Side-chain swaps in a minibinder against a bacterial DUF1499 protein

The binder covers a surface formed mainly by two loops of the target, a bacterial DUF1499 domain-containing protein. One loop runs into a strand and presents leucine and phenylalanine side chains flanked by arginines. The other mixes small, polar and aliphatic residues and leads into a helix.

Target: MPRTLKPCPSSPNCVSSLAEEDSQHRVPPLSWTGDLVQAKGRLRQAVLAAGYATFVVEEDTYWRVEFRSRLFRFVDDVEFLFDPQARRIHIRSASRVGHSDLGVNRKRVEKIRLLFP

Starting binder (73 residues): DLSPEEQLRELKKARDAGVNNLEDVKRELRRARRDGSRGGRAEARELEEEIELTRRMIPQLSREIVALERAMQ

Folding the sequences together gives this model.
């Protein structure tokens, strides 16, 4: 079954690159140049450098990563959907519980973007 | 999907964990500040950010807990 990224709920603790007309939840997708396998390697390193991350699903076109808080016991889910035709990587970062994340999910996506040359 | 009762338990656990762990992180910050090296200064800045986020998140979690309790009445 092809993977996809769920829409964000109404709470502000979710961001997604597929939230095209929802500026509250929207982030830009990631993109890459060059070889896809090498780009995945760089992305993996960026994810691991962005925080306490555990890869729980790792398929050809889809990754799901759990980010754990050092100080709280939250688990945030970060999902990646690879679109090789467009050379884009769609991303969703969301908390499992609560309402406000004080911008943590958006900051995480931007940190990954900065670390992903 | 979590029930409202399960969501409430998870929020309370998170708030309590933040409160309980904050003192350990403050101790680590004091150690990183005494180090004085480039690595110690970098660690100190990261710990300061974590402490600031924690201080803001604890009252936010408390408000969300109260709101959820009221919604469950």
């Amino acid at each position: 079954m092809p993977r996809t990224l769920k829409p964000c709920p109404s709470s502000p603790n979710c961001v997604s690159s597929l939230a095209e007309e929802d500026s509250q939840h929207r982030v830009p997708p990631l993109s890459w140049t060059g070889d896809l396998v090498q780009a995945k390697g760089r992305l993996r390193q960026a994810v691991l450098a962005a925080g306490y991350a555990t890869f729980v699903v790792e398929e050809d076109t889809y990754w799901r990563v759990e980010f754990r808080s050092r100080l709280f016991r939250f688990v945030d889910d970060v999902e990646f959907l690879f679109d090789p035709q467009a050379r884009r990587i769609h991303i969703r970062s969301a908390s499992r519980v609560g309402h406000s994340d004080l911008g943590v999910n958006r900051k995480r996506v931007e940190k990954i973007r900065l670390l992903f040359p | 999907d979590l029930s409202p009762e399960e969501q409430l338990r998870e929020l309370k656990k998170a708030r309590d964990a933040g409160v309980n762990n904050l003192e350990d992180v403050k101790r680590e910050l004091r150690r990183a500040r005494r180090d004085g090296s480039r690595g110690g200064r970098a660690e100190a800045r990261e710990l300061e950010e974590e402490i600031e986020l924690t201080r803001r998140m604890i009252p936010q979690l408390s408000r969300e807990i109260v709101a959820l309790e009221r919604a469950m009445q």

The binder's first helix lies along target Leu71 to Phe74 and reaches Val97. Its second meets target Arg70 to Phe72, Phe74, His99 to Leu102, and Val104. All structures and binding effects here come from calculation, with none measured. Each variant is built on and compared with the incumbent, the best design so far.

1. E50S+L53T underperforms the starting design in silico. On the second helix, binder Glu50 loses its salt bridge to target Arg70, and serine only grazes Leu71. Binder Leu53 rests on target Leu102 and Val104, whereas the shorter threonine hardly reaches Leu102. Either loss could be responsible.

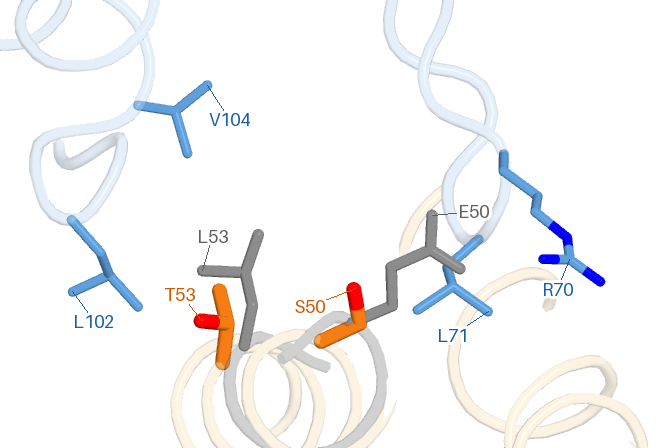
E50S+L53T near target Arg70, Leu71, Leu102 and Val104, with old side chains gray, new ones orange and target residues blue. These views use one predicted model apiece and draw its polar contacts as dashes; the text counts only contacts that most of the models share.

2. E50A+E64Q is predicted to be very harmful. The variant cannot be placed reliably, so its contacts are unknown. Alanine cannot form the salt bridge to target Arg70. Binder Glu64, farther along the second helix, lies against target His99 and hydrogen-bonds to the backbone of His99 and Ser100; glutamine keeps its shape but drops its charge.

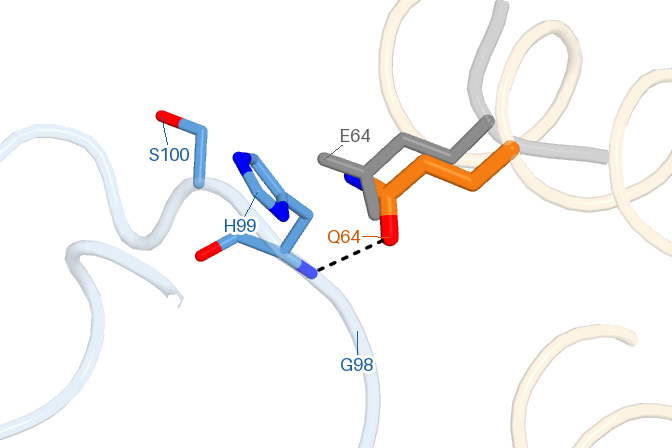
E64Q beside target Gly98, His99 and Ser100.

3. A17V+E64Q also underperforms by a wide margin in silico, again without a dependable pose. Valine adds branching to the first helix where binder Ala17 meets target Phe72 and Arg73. Suspicion falls on E64Q, which variant 2 shares.

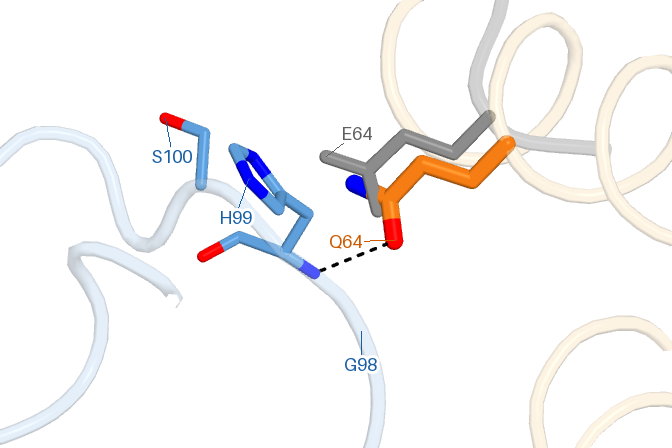
E64Q with target Gly98, His99 and Ser100.

4. M57L alone is predicted to be harmful. Binder Met57, in the middle of the second helix, spans target Phe72, Asp101 and Leu102. Leucine keeps both hydrophobic partners but loses Asp101, suggesting that the longer, flexible methionine fits this space better.

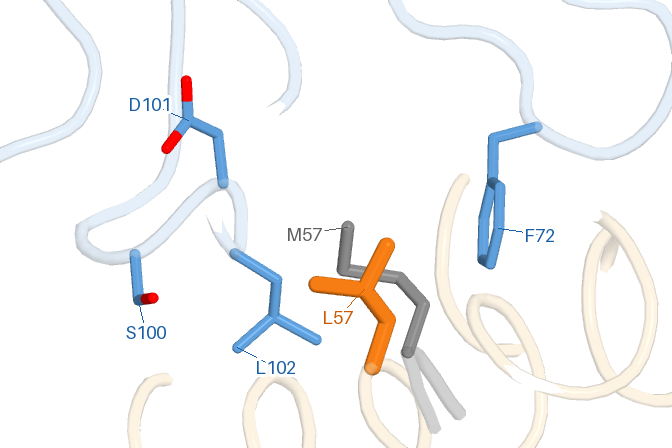
M57L among target Phe72, Ser100, Asp101 and Leu102.

5. In silico, L47M+R56M underperforms the incumbent. Both positions are at the margin of the second helix's contact area. Binder Leu47 brushes target Arg70, and methionine there has no lasting partner. Met56 settles against target Leu102, which binder Arg56 only skims. These small shifts do not explain the result.

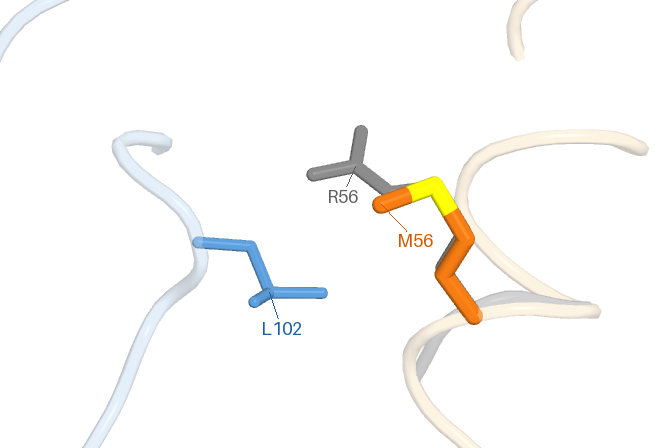
R56M next to target Leu102.

6. A17V+E50L is predicted to be harmless, about level with the incumbent, and is not kept. Binder Val17 retains target Phe72 but loses Arg73, and the backbone hydrogen bond from binder Gly18 to target Leu71 disappears. Binder Leu50 trades the salt bridge for packing against target Arg70 and Leu71. The salt bridge thus appears replaceable, and the tolerance of valine here points further toward E64Q in variant 3.

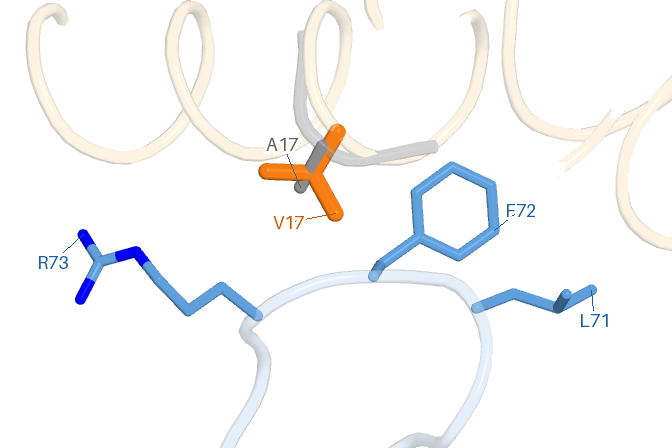
A17V beside target Leu71, Phe72 and Arg73.

7. E50D+E64M is predicted to be strongly harmful and yields no trustworthy pose. Aspartate shortens the acid facing target Arg70, while methionine cannot reproduce the hydrogen bonds of binder Glu64. All three variants without a reliable pose lack Glu64. Its carboxylate plausibly anchors the target loop through backbone NH groups, although it is never swapped alone.

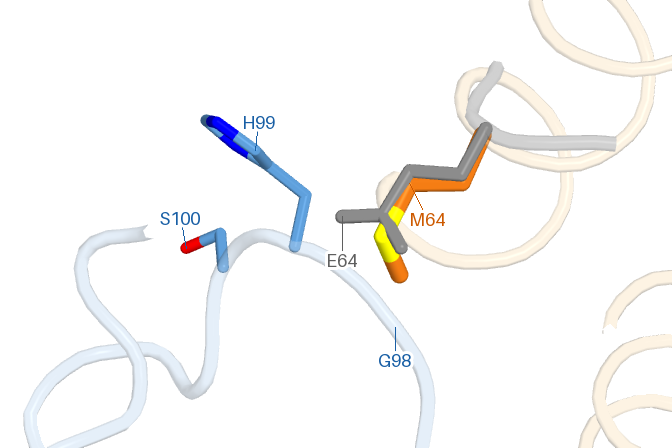
E64M near target Gly98, His99 and Ser100.

8. T54A outperforms the starting design in silico and becomes the incumbent. Binder Thr54, on the second helix, touches target Leu71 and Phe72; alanine touches only Phe72. Removing a branched, partly polar group may ease the fit against this hydrophobic patch, and alanine also favors a helix.

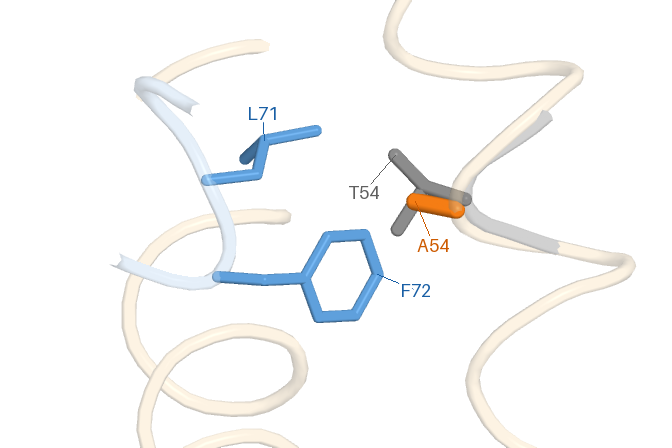
T54A facing target Leu71 and Phe72.

9. With L11A+N21S, the design underperforms severely in silico. On the first helix, binder Leu11 skims target Val97 and Gly98, and alanine skims only Val97. Serine still contacts target Leu71 but lacks the hydrogen bond that binder Asn21 makes to its backbone. That bond is the more conspicuous loss, though the swaps are not separated.

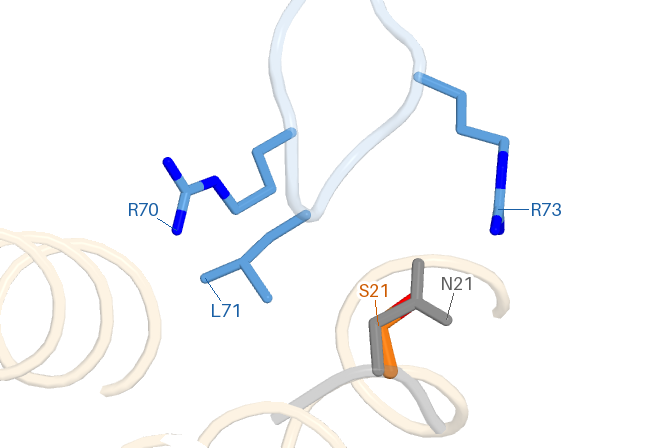
N21S near target Arg70, Leu71 and Arg73.

10. The pair E50Y+M57F is predicted to be harmful. Binder Tyr50 leans on target Arg70 in place of the salt bridge. Binder Phe57 keeps all of methionine's partners and adds target Phe74. Broader contact is evidently not enough, and either rigid ring may fit awkwardly.

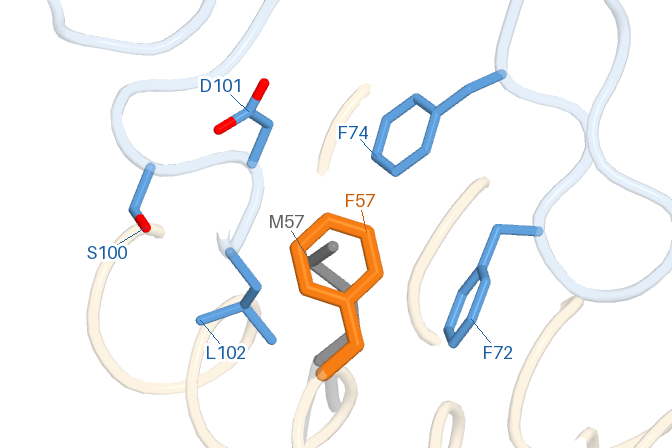
M57F among target Phe72, Phe74, Ser100, Asp101 and Leu102.

11. R38P makes no appreciable difference in silico, and the incumbent stands. Neither arginine nor proline holds a contact with the target. The position lies near the start of the binder's second helix, where proline is often tolerated.

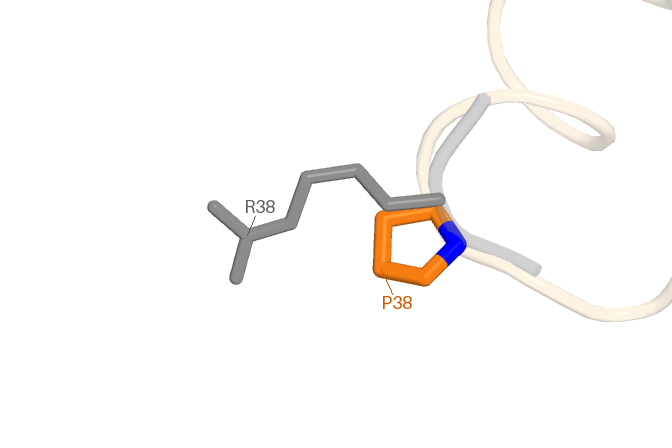
R38P, with the old binder laid onto the new pose and no target residue close enough to draw.

12. A17R+L53F is predicted to be helpful, and both swaps join T54A in the incumbent. Binder Arg17 keeps alanine's contacts with target Phe72 and Arg73 and adds a hydrogen bond to the Phe72 backbone. Binder Leu53 by now rests only on target Val104, whereas phenylalanine reaches Phe72, Leu102 and Val104, bridging the two parts of the site. Either swap or both may supply the gain.

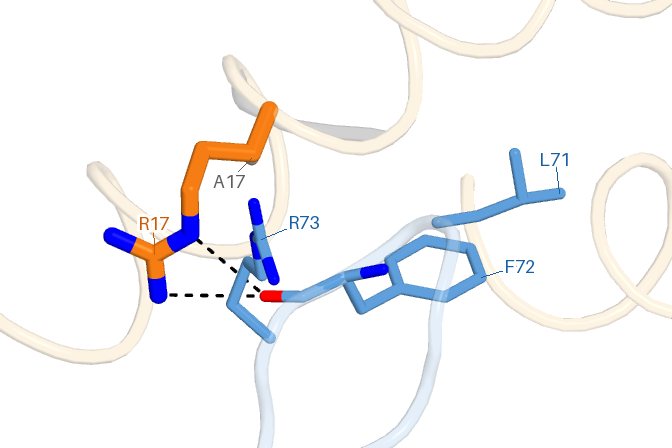
A17R beside target Leu71, Phe72 and Arg73.

13. R56H+I58Y underperforms the new incumbent in silico. Histidine relieves the like-charge approach of binder Arg56 to target Lys107 and just touches Leu102. Binder Tyr58 sits against target Phe72, as isoleucine does. Elsewhere, binder Leu22 gains target Leu71 and binder Glu64 gains Gly98, but the Glu50 salt bridge breaks. The larger ring may shift the helices, though the contacts give no clear cause.

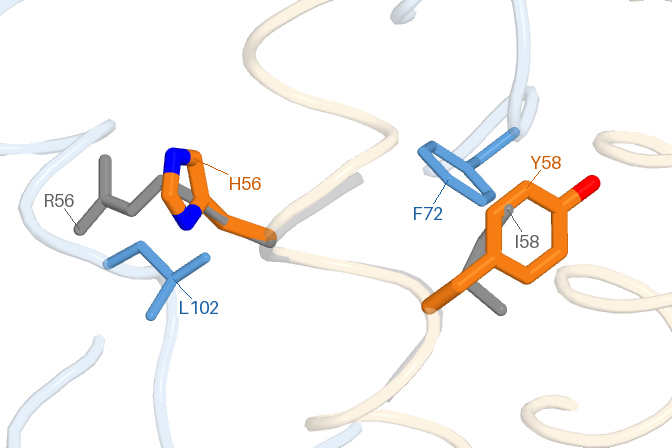
R56H+I58Y near target Phe72 and Leu102.

14. The prediction for L2F+A14V is that it is harmful. In the binder's N-terminal loop, Phe2 packs against target Val97, which leucine only brushes. On the first helix, binder Val14 adds target Phe72 to the Phe74 contact of alanine. The added contacts leave the loss unexplained, although valine may crowd the rings or weaken the helix.

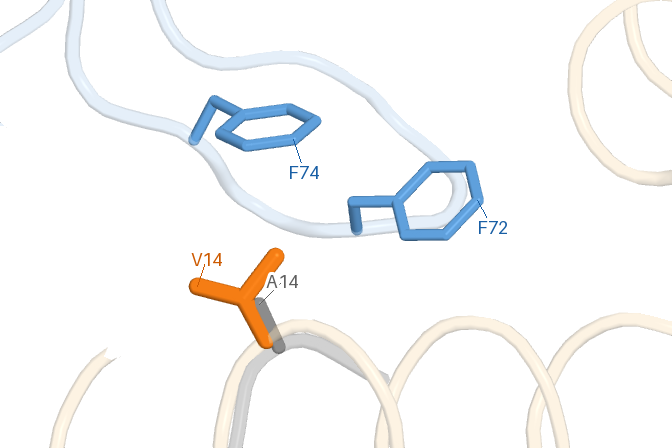
A14V against target Phe72 and Phe74.

15. L2Q+L11R underperforms in silico. Binder Gln2 gives up leucine's light touch on target Val97. Binder Arg11 also leaves Val97, instead lying against Gly98 and hydrogen-bonding to its backbone. Meanwhile, binder Arg17 comes close to the like charge of target Arg73. Repulsion and lost hydrophobic contact may outweigh the new bond.

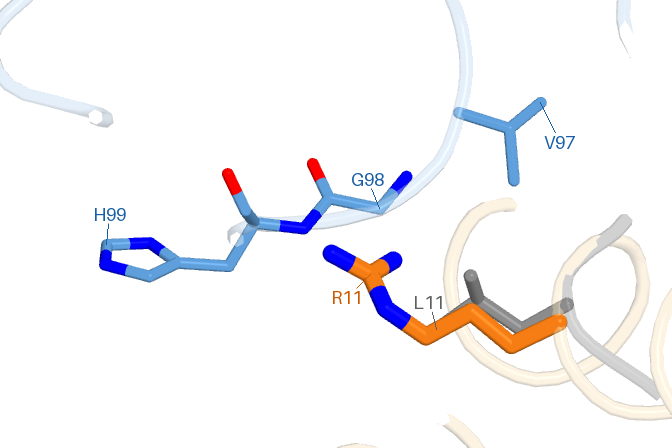
L11R near target Val97, Gly98 and His99.

16. Q7E+E50M outperforms the incumbent in silico and replaces it. Binder Gln7, early in the first helix, has no stable partner, whereas glutamate rests on target Val97 and hydrogen-bonds to the Gly98 backbone. Binder Met50 gives up the salt bridge and only grazes target Arg70 and Leu71. In addition, binder Leu11 closes onto target Val97, and binder Asn21 gains a hydrogen bond to the Arg70 backbone. The contacts hint at Glu7, but neither swap is isolated.

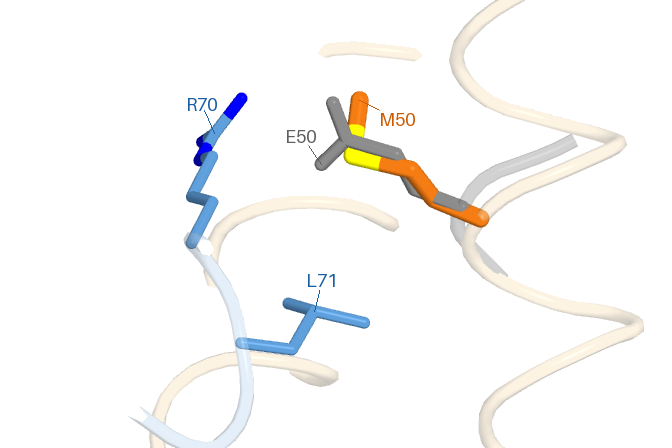
E50M beside target Arg70 and Leu71.

The best design is variant 16, which carries Q7E+A17R+E50M+L53F+T54A. It far outperforms the starting design in silico, and its interface is modelled with confidence.

Final binder: DLSPEEELRELKKARDRGVNNLEDVKRELRRARRDGSRGGRAEARELEEMIEFARRMIPQLSREIVALERAMQ

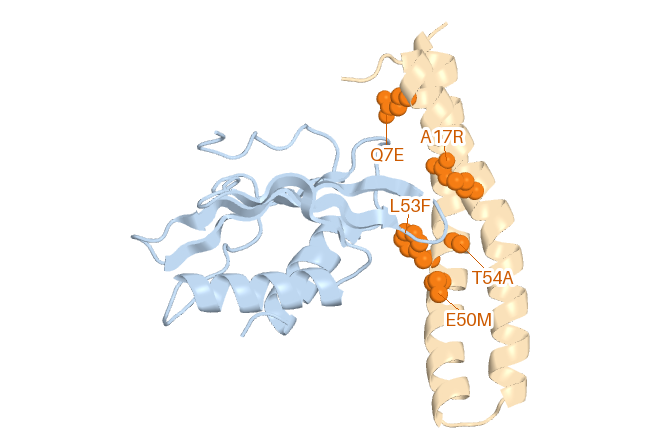
The final complex, with the target pale blue, the binder pale orange and side chains that differ from the start shown as orange spheres.

The predictions favor a hydrophobic core around target Phe72, Phe74, Leu102 and Val104. The binder supplies it with small alanines at 14 and 54, an aromatic ring at 53, flexible Met57, and aliphatic Ile58 and Leu61, while Leu11 covers target Val97.

Around that core, they favor hydrogen bonds to the target's backbone. Binder Glu64 engages His99 and Ser100, Glu7 engages Gly98, Arg17 engages Phe72, Gly18 engages Leu71, and Asn21 engages Arg70 and Leu71. Position 50 need not be acidic, and in the final model binder Glu28 pairs with target Arg70.

The predictions argue most strongly against variants that replace Glu64 or shorten Leu11 and Asn21 together. They also disfavor leucine at 57 and the variants with extra bulk at 14, 57 or 58. Most of this evidence comes from paired swaps, with only T54A and M57L isolating an effect at the interface.